Engineer: The target is a GPW/gp25 family protein from Piscirickettsiaceae: MNRTTGKVLSGIDHLRQRIADVLTTPMGTRVMRRDYGSRVFELIDNPMNERFKVEITMAVYEAFKSPVNGLYDLTLISVSVTANTSGQSFIDIEGKYVPTGEMLKLEQIAL

The starting nanobody, numbered sequentially along its chain: EVQLVESGGGLVQAGGSLRLFCAASGFTLSDYYVAWLRQAPGKRREWVALISDEGFKTYADSVKDRFTISRDNAKNTVSLQMNSLKPEDTAIYFCARFNGSEPPLWGQGTQVTVSS

This is the structural model for those sequences.
């Protein structure tokens, strides 16, 4: 019996949504310290160049480290920042999904 | 004086390997993220690899699985092992430190030339 279960896909789809919410939520827009979100929003208004790809990569890594963001269920392995011909920025993330140990690649997370 | 100095560049045949070094003086490199970028003649500077202060590593797709970034905090250095080199890898290679609140500090670069 070879049926793909919706529960595994639901868990990964939920993780993708949580990552996107963290990365697109500006820190400091609510109450005090250690805010939910990331610095990525502050960086995407700058002209996309290779220096800012490094800075965005740092901001993504820091967002995963922050306990308030609650991204414990993915161990981050790699982050790649790309841009399309229109200059829109995307994040490709590779990591280990902690609950199952499965290697995941989450592509084209829009910023 | 606070500076980064790249070394290890040179001429190598396609398919060969080279190891670049980024040495810091005047500050402790272990407190910083370090990136390697490269610039081919007539092209914009291109990001290659990044290592965090805690050892997280990530790479541009074009060099993934061929290049390895490493840090040696005891020697205050970061290195880039470049394997399976291609002519398209020909560039000036720069290291830079980042911490998110200061402007980056750049080295002066080291030339890598890959002949076919």

Analyst: All structures and binding effects here are computed predictions, not experimental measurements.

Engineer: Briefly, what does Y33N/T58I do to predicted binding?

Analyst: It impairs it greatly. The binder's Tyr33, in CDR1, rests against the target's helical Met58, Tyr61 and Glu62 and hydrogen-bonds to Glu62. Its Thr58, in CDR2, bonds to the target's Val79 backbone. Asparagine is much smaller than tyrosine, and isoleucine has no hydroxyl. The variant has no reliable pose, and the starting design remains the incumbent.

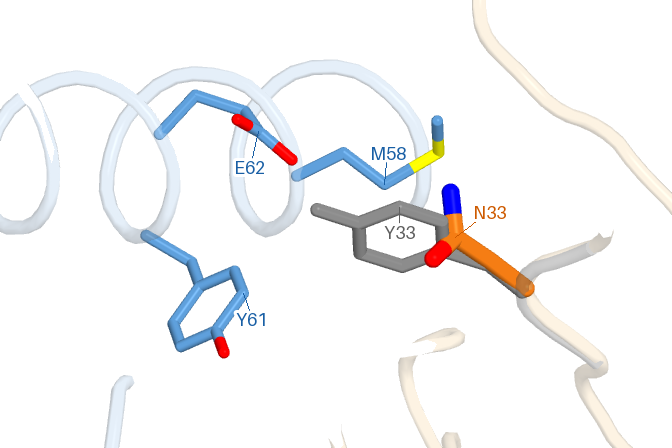
Y33N overlaid on the earlier pose near target Met58, Tyr61 and Glu62, with the old side chain gray, the new one orange and the target blue. Only one of the repeated predictions is pictured each time, with dashes for its possible hydrogen bonds; the discussion ignores those that don't recur across predictions.

Engineer: True or false: L50I/P104Q is predicted to bind less tightly than the incumbent.

Analyst: True, far less tightly. The binder's Leu50 in CDR2 touches target Thr57, and its Pro104 in CDR3 touches target Arg51. Isoleucine branches nearer the backbone and glutamine gives up proline's rigidity. Either could matter, but no trustworthy pose emerges to show which.

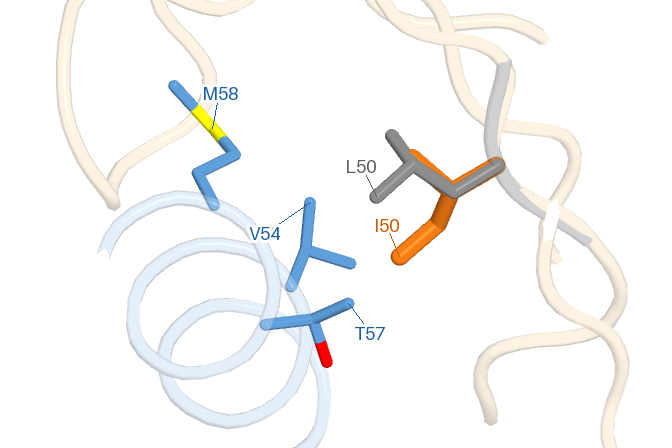
L50I overlaid on the earlier pose, with target Val54, Thr57 and Met58.

Engineer: What's the likely effect of Y33S/F56L?

Analyst: Likely a large loss in binding, with no dependable placement on the target. The binder's Phe56 in CDR2 spans the target's helical Tyr61 and strand residues Leu76, Ile77 and Ser78. This step removes both that ring and the binder's Tyr33 ring, plausibly leaving too little contact surface.

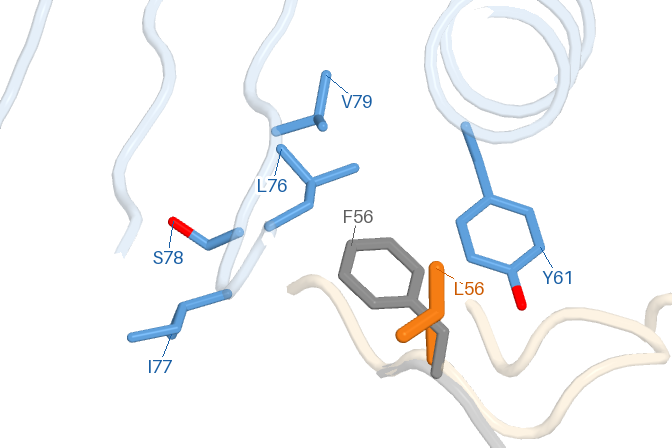
F56L overlaid on the earlier pose, with target Tyr61 and Leu76 through Val79.

Engineer: Is predicted binding lower or higher after Y33A/L50Q?

Analyst: Much lower, and the pose is uncertain. Alanine cannot make the binder's hydrogen bond to target Glu62, and glutamine puts a polar amide where leucine met target Thr57. Their effects cannot be separated.

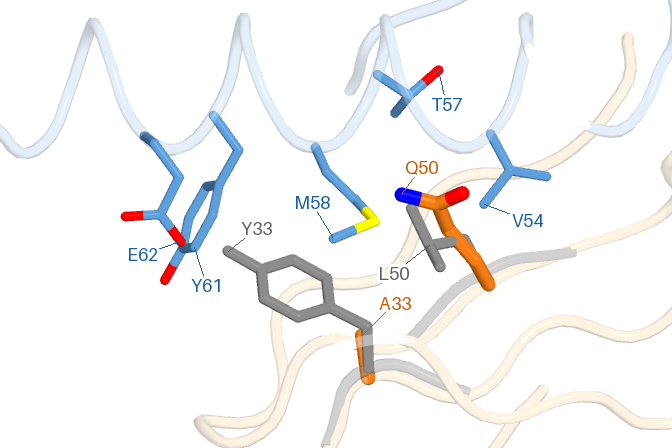
Y33A/L50Q overlaid on the earlier pose, with target Val54, Thr57, Met58, Tyr61 and Glu62.

Engineer: Assess whether E54D is likely to gain or lose affinity.

Analyst: It is likely to gain, and becomes the incumbent. The binder's Glu54 in CDR2 hydrogen-bonds to target Tyr61 and forms a salt bridge with target Lys65. Aspartate keeps both and also nestles against that tyrosine. The shorter acid probably fits more snugly, with less flexibility to lose on binding.

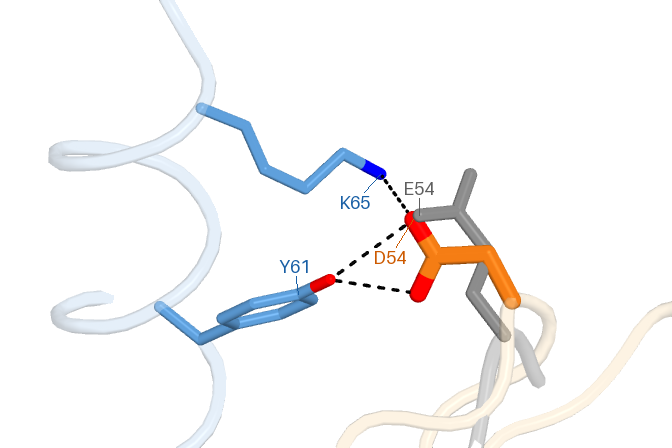
E54D beside target Tyr61 and Lys65.

Engineer: Briefly, F56W and predicted binding?

Analyst: It improves it, so Trp56 joins Asp54 in the incumbent. The new ring keeps contact with target Tyr61 and Leu76, trades Ile77 for Thr57, and hydrogen-bonds to the Leu76 backbone, which phenylalanine's ring cannot do. The binder's Leu50 also reaches target Val54, while its Thr58 loses the bond to target Val79. A broad ring with a hydrogen-bond donor seems to suit this junction of helix and strand.

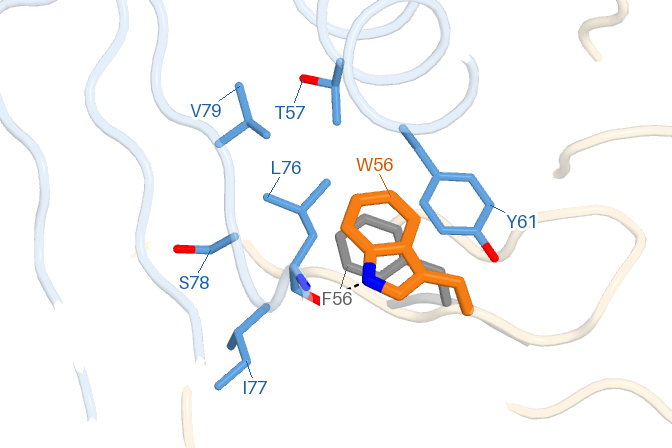
F56W among target Thr57, Tyr61 and Leu76 through Val79.

Engineer: True or false: S52D is predicted to bind less tightly than the incumbent.

Analyst: True. The binder's Ser52 in CDR2 touches target Tyr61. Aspartate adds contact with target Met58 and a salt bridge to Lys65, but the binder's Tyr33 loses its hold on target Tyr61 and Glu62, hydrogen bond included. The new charge pair apparently fails to pay for that disruption.

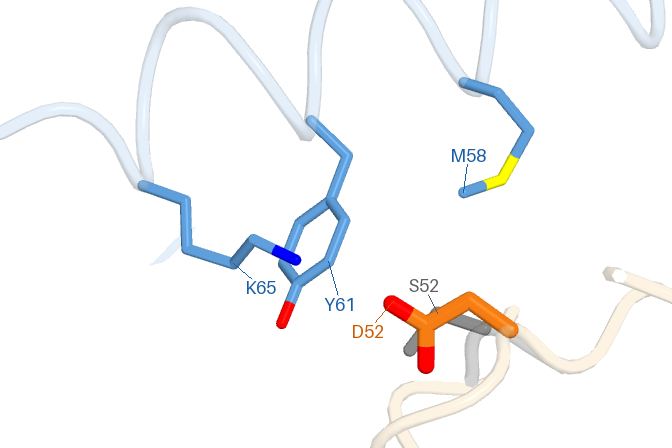
S52D with target Met58, Tyr61 and Lys65.

Engineer: What's the likely effect of L50F?

Analyst: Likely a loss in binding. Phenylalanine keeps leucine's contacts with target Val54 and Thr57 and adds Met58, while the binder's Trp56 picks up target Ile77 and Val79. Those gains don't explain the loss, though the ring may be too bulky here.

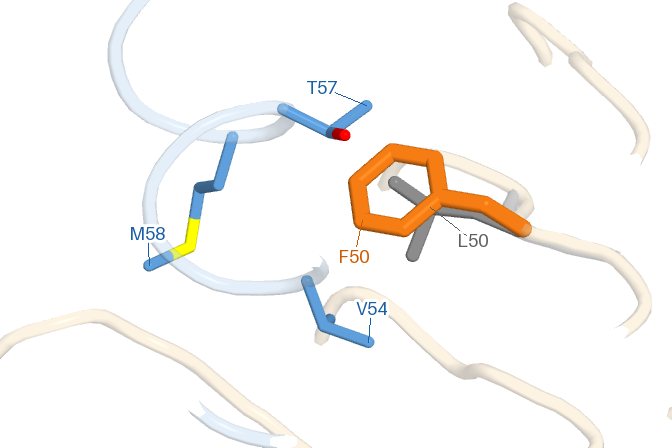
L50F against target Val54, Thr57 and Met58.

Engineer: Is predicted binding lower or higher after S52A?

Analyst: Neither; it is essentially the same, and the incumbent keeps serine. Alanine touches target Tyr61 just as serine does, suggesting that small size matters more here than the hydroxyl.

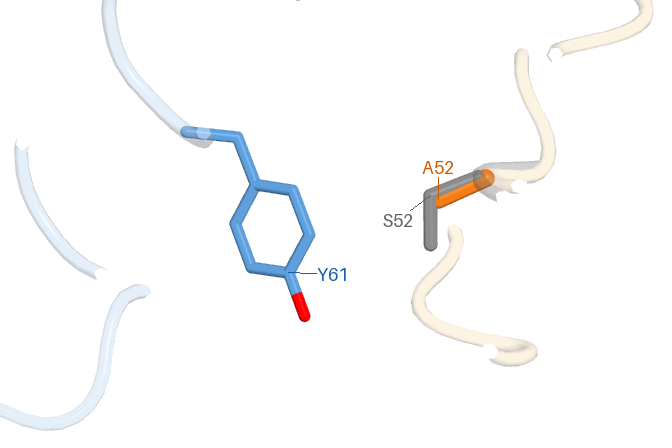
S52A next to target Tyr61.

Engineer: Assess whether L50F/F98Y is likely to gain or lose affinity.

Analyst: It is likely to lose a great deal. The binder's Phe98 in CDR3 lies along target Arg51, Val54, Glu55 and Met58; tyrosine retains only Val54 and Glu55. The binder's Phe50 again reaches target Met58. Since L50F alone costs less, the added hydroxyl probably fits poorly, at least alongside Phe50.

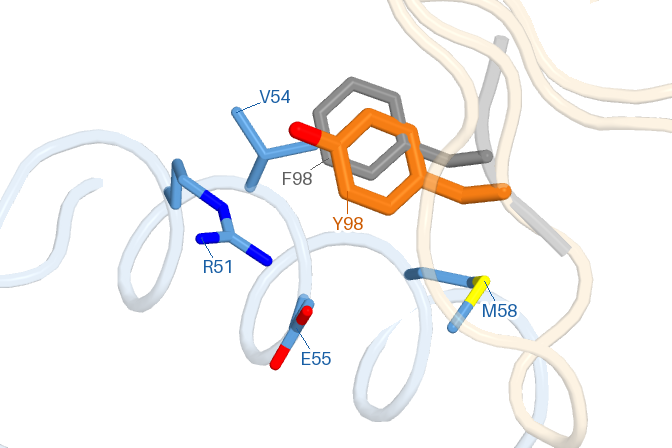
F98Y with target Arg51, Val54, Glu55 and Met58.

Engineer: Briefly, how does Y33D/W56L affect predicted binding?

Analyst: It impairs it severely, leaving no credible pose. Aspartate would put a negative charge near target Glu62, and leucine cannot supply tryptophan's hydrogen bond to the target's Leu76 backbone. Both mutations also remove an aromatic surface, so either may be responsible.

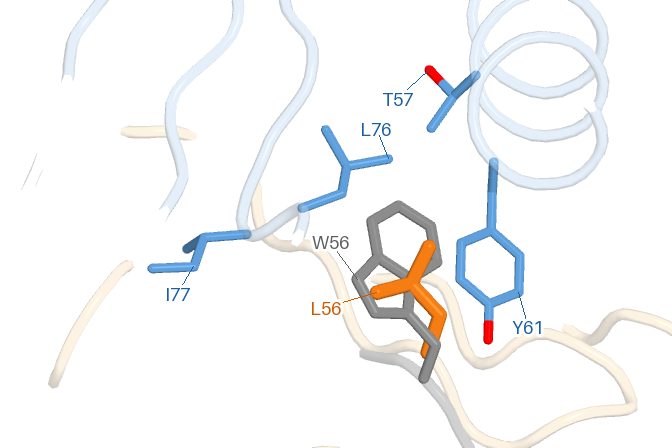
W56L overlaid on the earlier pose, with target Thr57, Tyr61, Leu76 and Ile77.

Engineer: True or false: Y33N/D54E is predicted to bind less tightly than the incumbent.

Analyst: True, by a wide margin. The pose shifts, and the binder's Asn33 touches only target Met58, losing Tyr61 and Glu62. Its Glu54 keeps the salt bridge to target Lys65 but lets go of Tyr61. Glutamate was already less favored there, and losing the tyrosine ring probably compounds the cost.

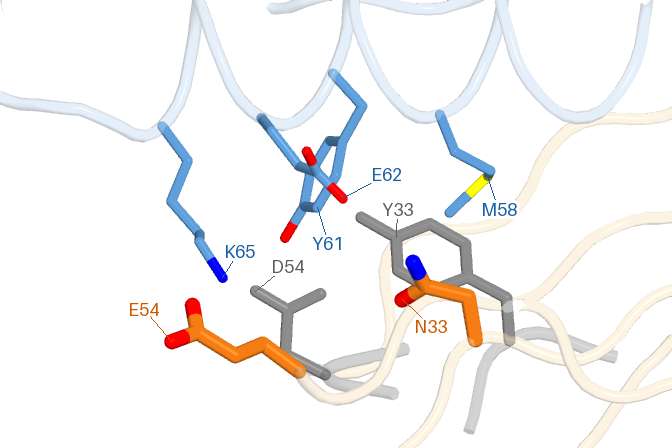
Y33N/D54E with target Met58, Tyr61, Glu62 and Lys65.

Engineer: What's the likely effect of D53E?

Analyst: Likely no real change, so it is not kept. The binder's Asp53 in CDR2 sits near the like-charged target Glu62, whereas glutamate forms a salt bridge with target Lys65. That sounds favorable, but the binder's Asp54 already pairs with this lysine, so another acid may add little.

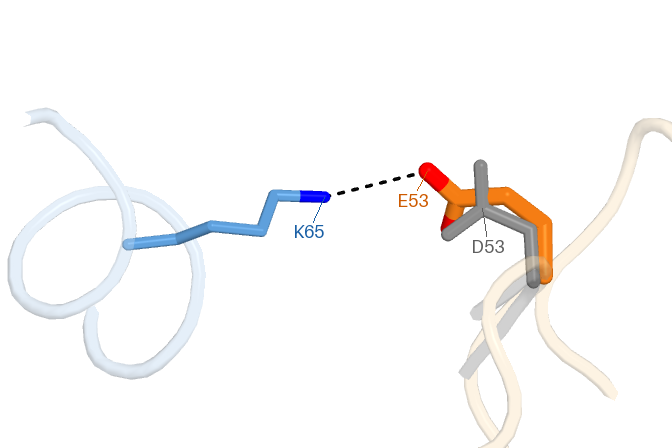
D53E near target Lys65.

Engineer: Is predicted binding lower or higher after W56M?

Analyst: Far lower. Methionine touches target Tyr61 and Ile77 but loses Thr57, Leu76 and the Leu76 backbone bond. The binder's Thr58 regains its bond to target Val79, while its Lys64 approaches the like-charged target Lys105. A slender, flexible chain appears to be a poor substitute for the flat ring.

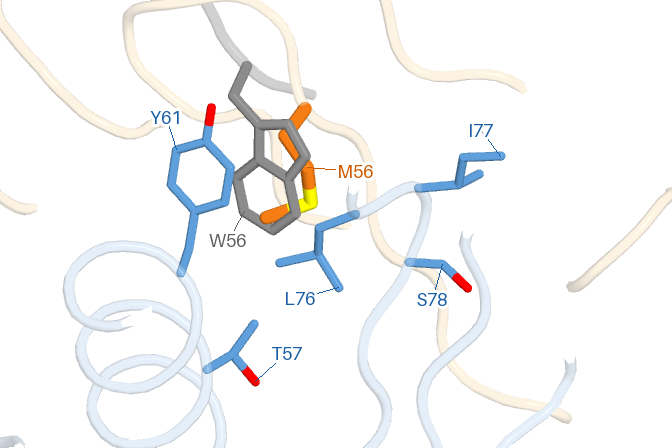
W56M among target Thr57, Tyr61, Leu76, Ile77 and Ser78.

Engineer: Assess whether D53S is likely to gain or lose affinity.

Analyst: Likely neither; affinity probably holds, and the incumbent is unchanged. Serine removes the negative charge near target Glu62 and makes no lasting contact. With glutamate also neutral in effect, this binder position seems to contribute little.

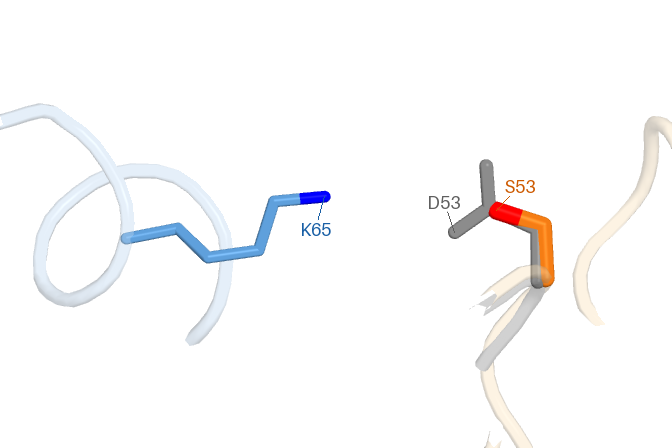
D53S with target Lys65.

Engineer: Briefly, T58N/G100W and predicted binding?

Analyst: It improves it, and both mutations enter the incumbent. The binder's Gly100 in CDR3 only grazes target Met58. Tryptophan covers target Arg39, Leu43, Glu55, Met58, Ala59 and Glu62, and hydrogen-bonds to Glu62. The binder's Thr58 had been bonding to the target's Ile77 backbone; asparagine bonds to the Val79 backbone instead and touches Thr57 and Val79. The binder's Trp56 also reaches Val79, though its Ala35 leaves target Val54. Covering unused helical surface and gripping the strand could both help, and neither mutation is tried alone.

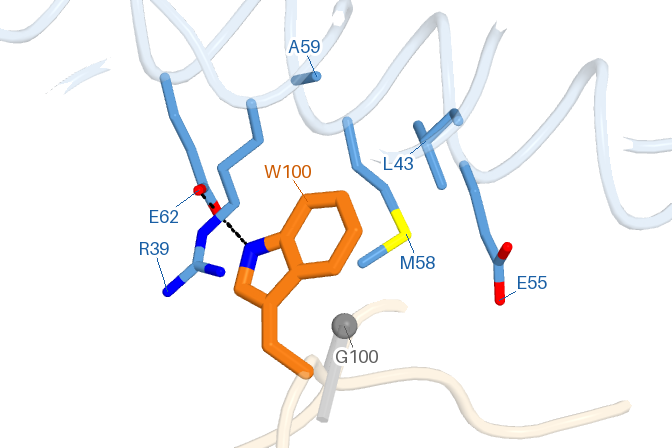
G100W with target Arg39, Leu43, Glu55, Met58, Ala59 and Glu62.

Engineer: True or false: N58Y/F98L is predicted to bind less tightly than the incumbent.

Analyst: True, much less tightly. The binder's Tyr58 keeps the bond to the target's Val79 backbone, but its packing moves from Val79 to Ser78. Its Leu98 keeps target Met58 and loses Val54. The binder's Leu50 also parts from target Val54 and Thr57, and its Trp56 from Val79. Loosened hydrophobic packing is a plausible cause, though neither mutation can be singled out.

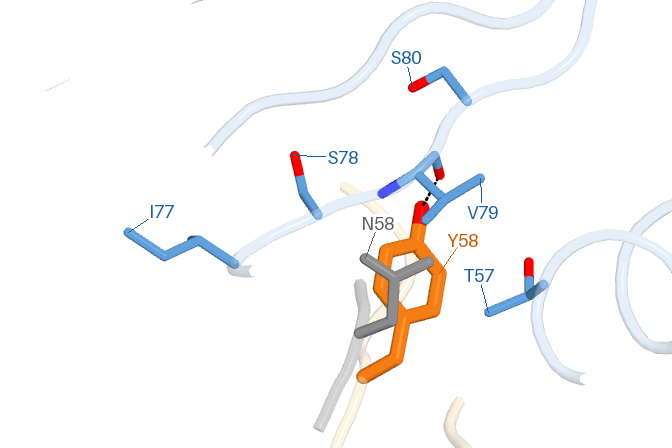
N58Y beside target Thr57 and Ile77 through Ser80.

Engineer: What's the likely effect of Y33W/W56E?

Analyst: Likely a loss in binding. The binder's Trp33 still meets target Met58 and Tyr61 but misses Glu62. Its Glu56 touches only Tyr61, giving up the target's Thr57, Leu76 and Val79. The binder's Ser52 and Asp54 release Tyr61 as its Lys57 and Asn58 engage it. This rearrangement apparently cannot replace the lost packing and hydrogen bonds.

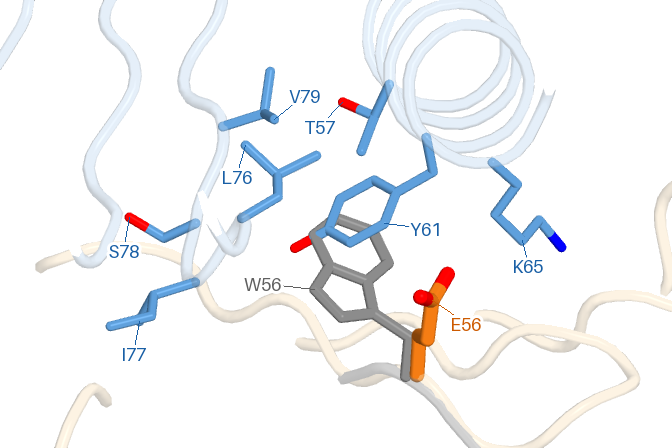
W56E with target Thr57, Tyr61, Lys65 and Leu76 through Val79.

Engineer: Is predicted binding lower or higher after N58G?

Analyst: Lower. Glycine gives up asparagine's contacts with target Thr57 and Val79, including the backbone bond, and the binder's Trp56 loses Val79 too. The binder's Ala35 returns to target Val54, seemingly too little to compensate. Asparagine probably helps secure CDR2 against the strand.

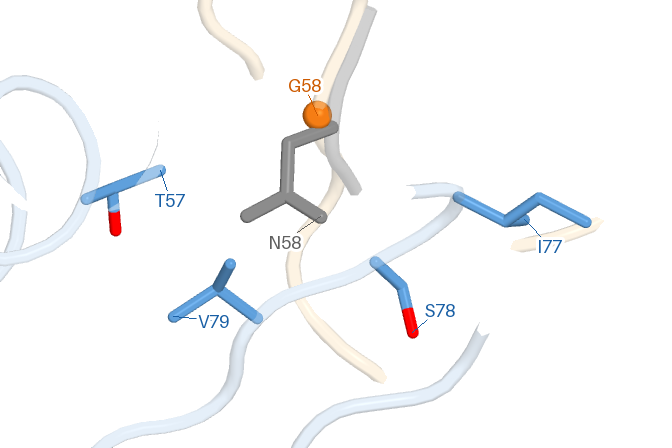
N58G near target Thr57, Ile77, Ser78 and Val79.

Engineer: Which design is best overall?

Analyst: The one carrying E54D/F56W/T58N/G100W. It is predicted to bind far better than the start, with a confidently modelled interface.

Its sequence is: EVQLVESGGGLVQAGGSLRLFCAASGFTLSDYYVAWLRQAPGKRREWVALISDDGWKNYADSVKDRFTISRDNAKNTVSLQMNSLKPEDTAIYFCARFNWSEPPLWGQGTQVTVSS

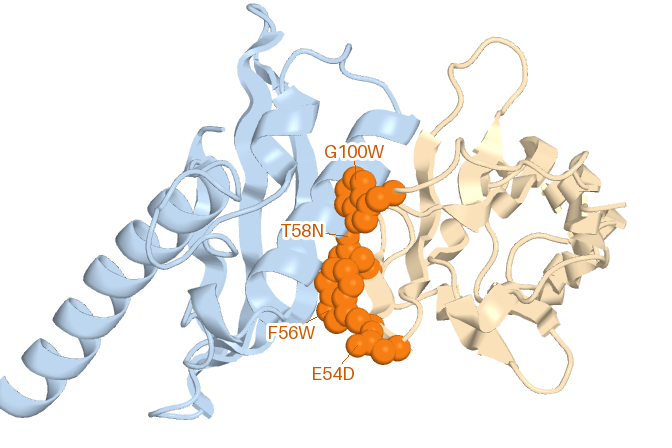
The whole final complex, with the target pale blue, the binder pale orange and the side chains that differ from the start as orange spheres.

Engineer: What does this target want from a binder?

Analyst: The predictions favor aromatic coverage of the target's helix from Val54 to Glu62, supported by hydrogen bonds to the neighboring strand's backbone. On the binder, that means Trp56 bridging helix and strand, Tyr33 and Trp100 pairing broad rings with bonds to target Glu62, and Phe98 against target Val54 and Met58. The evidence is most direct for Trp56, since the other three change only in paired mutations.

Around those rings, the predictions favor a short acid at binder position 54 for target Tyr61 and Lys65, asparagine at 58 for target Val79, leucine at 50 and a small neutral residue at 52. Position 53 tolerates both substitutions tried. The binder's framework Trp47 and Lys64, never varied, still engage target Glu50 and Glu94, respectively.

The predictions argue against giving up the rings at binder positions 33 and 56, putting phenylalanine at 50 or aspartate at 52, and stripping the side chain from 58. They also give little reason to add more salt bridges to target Lys65.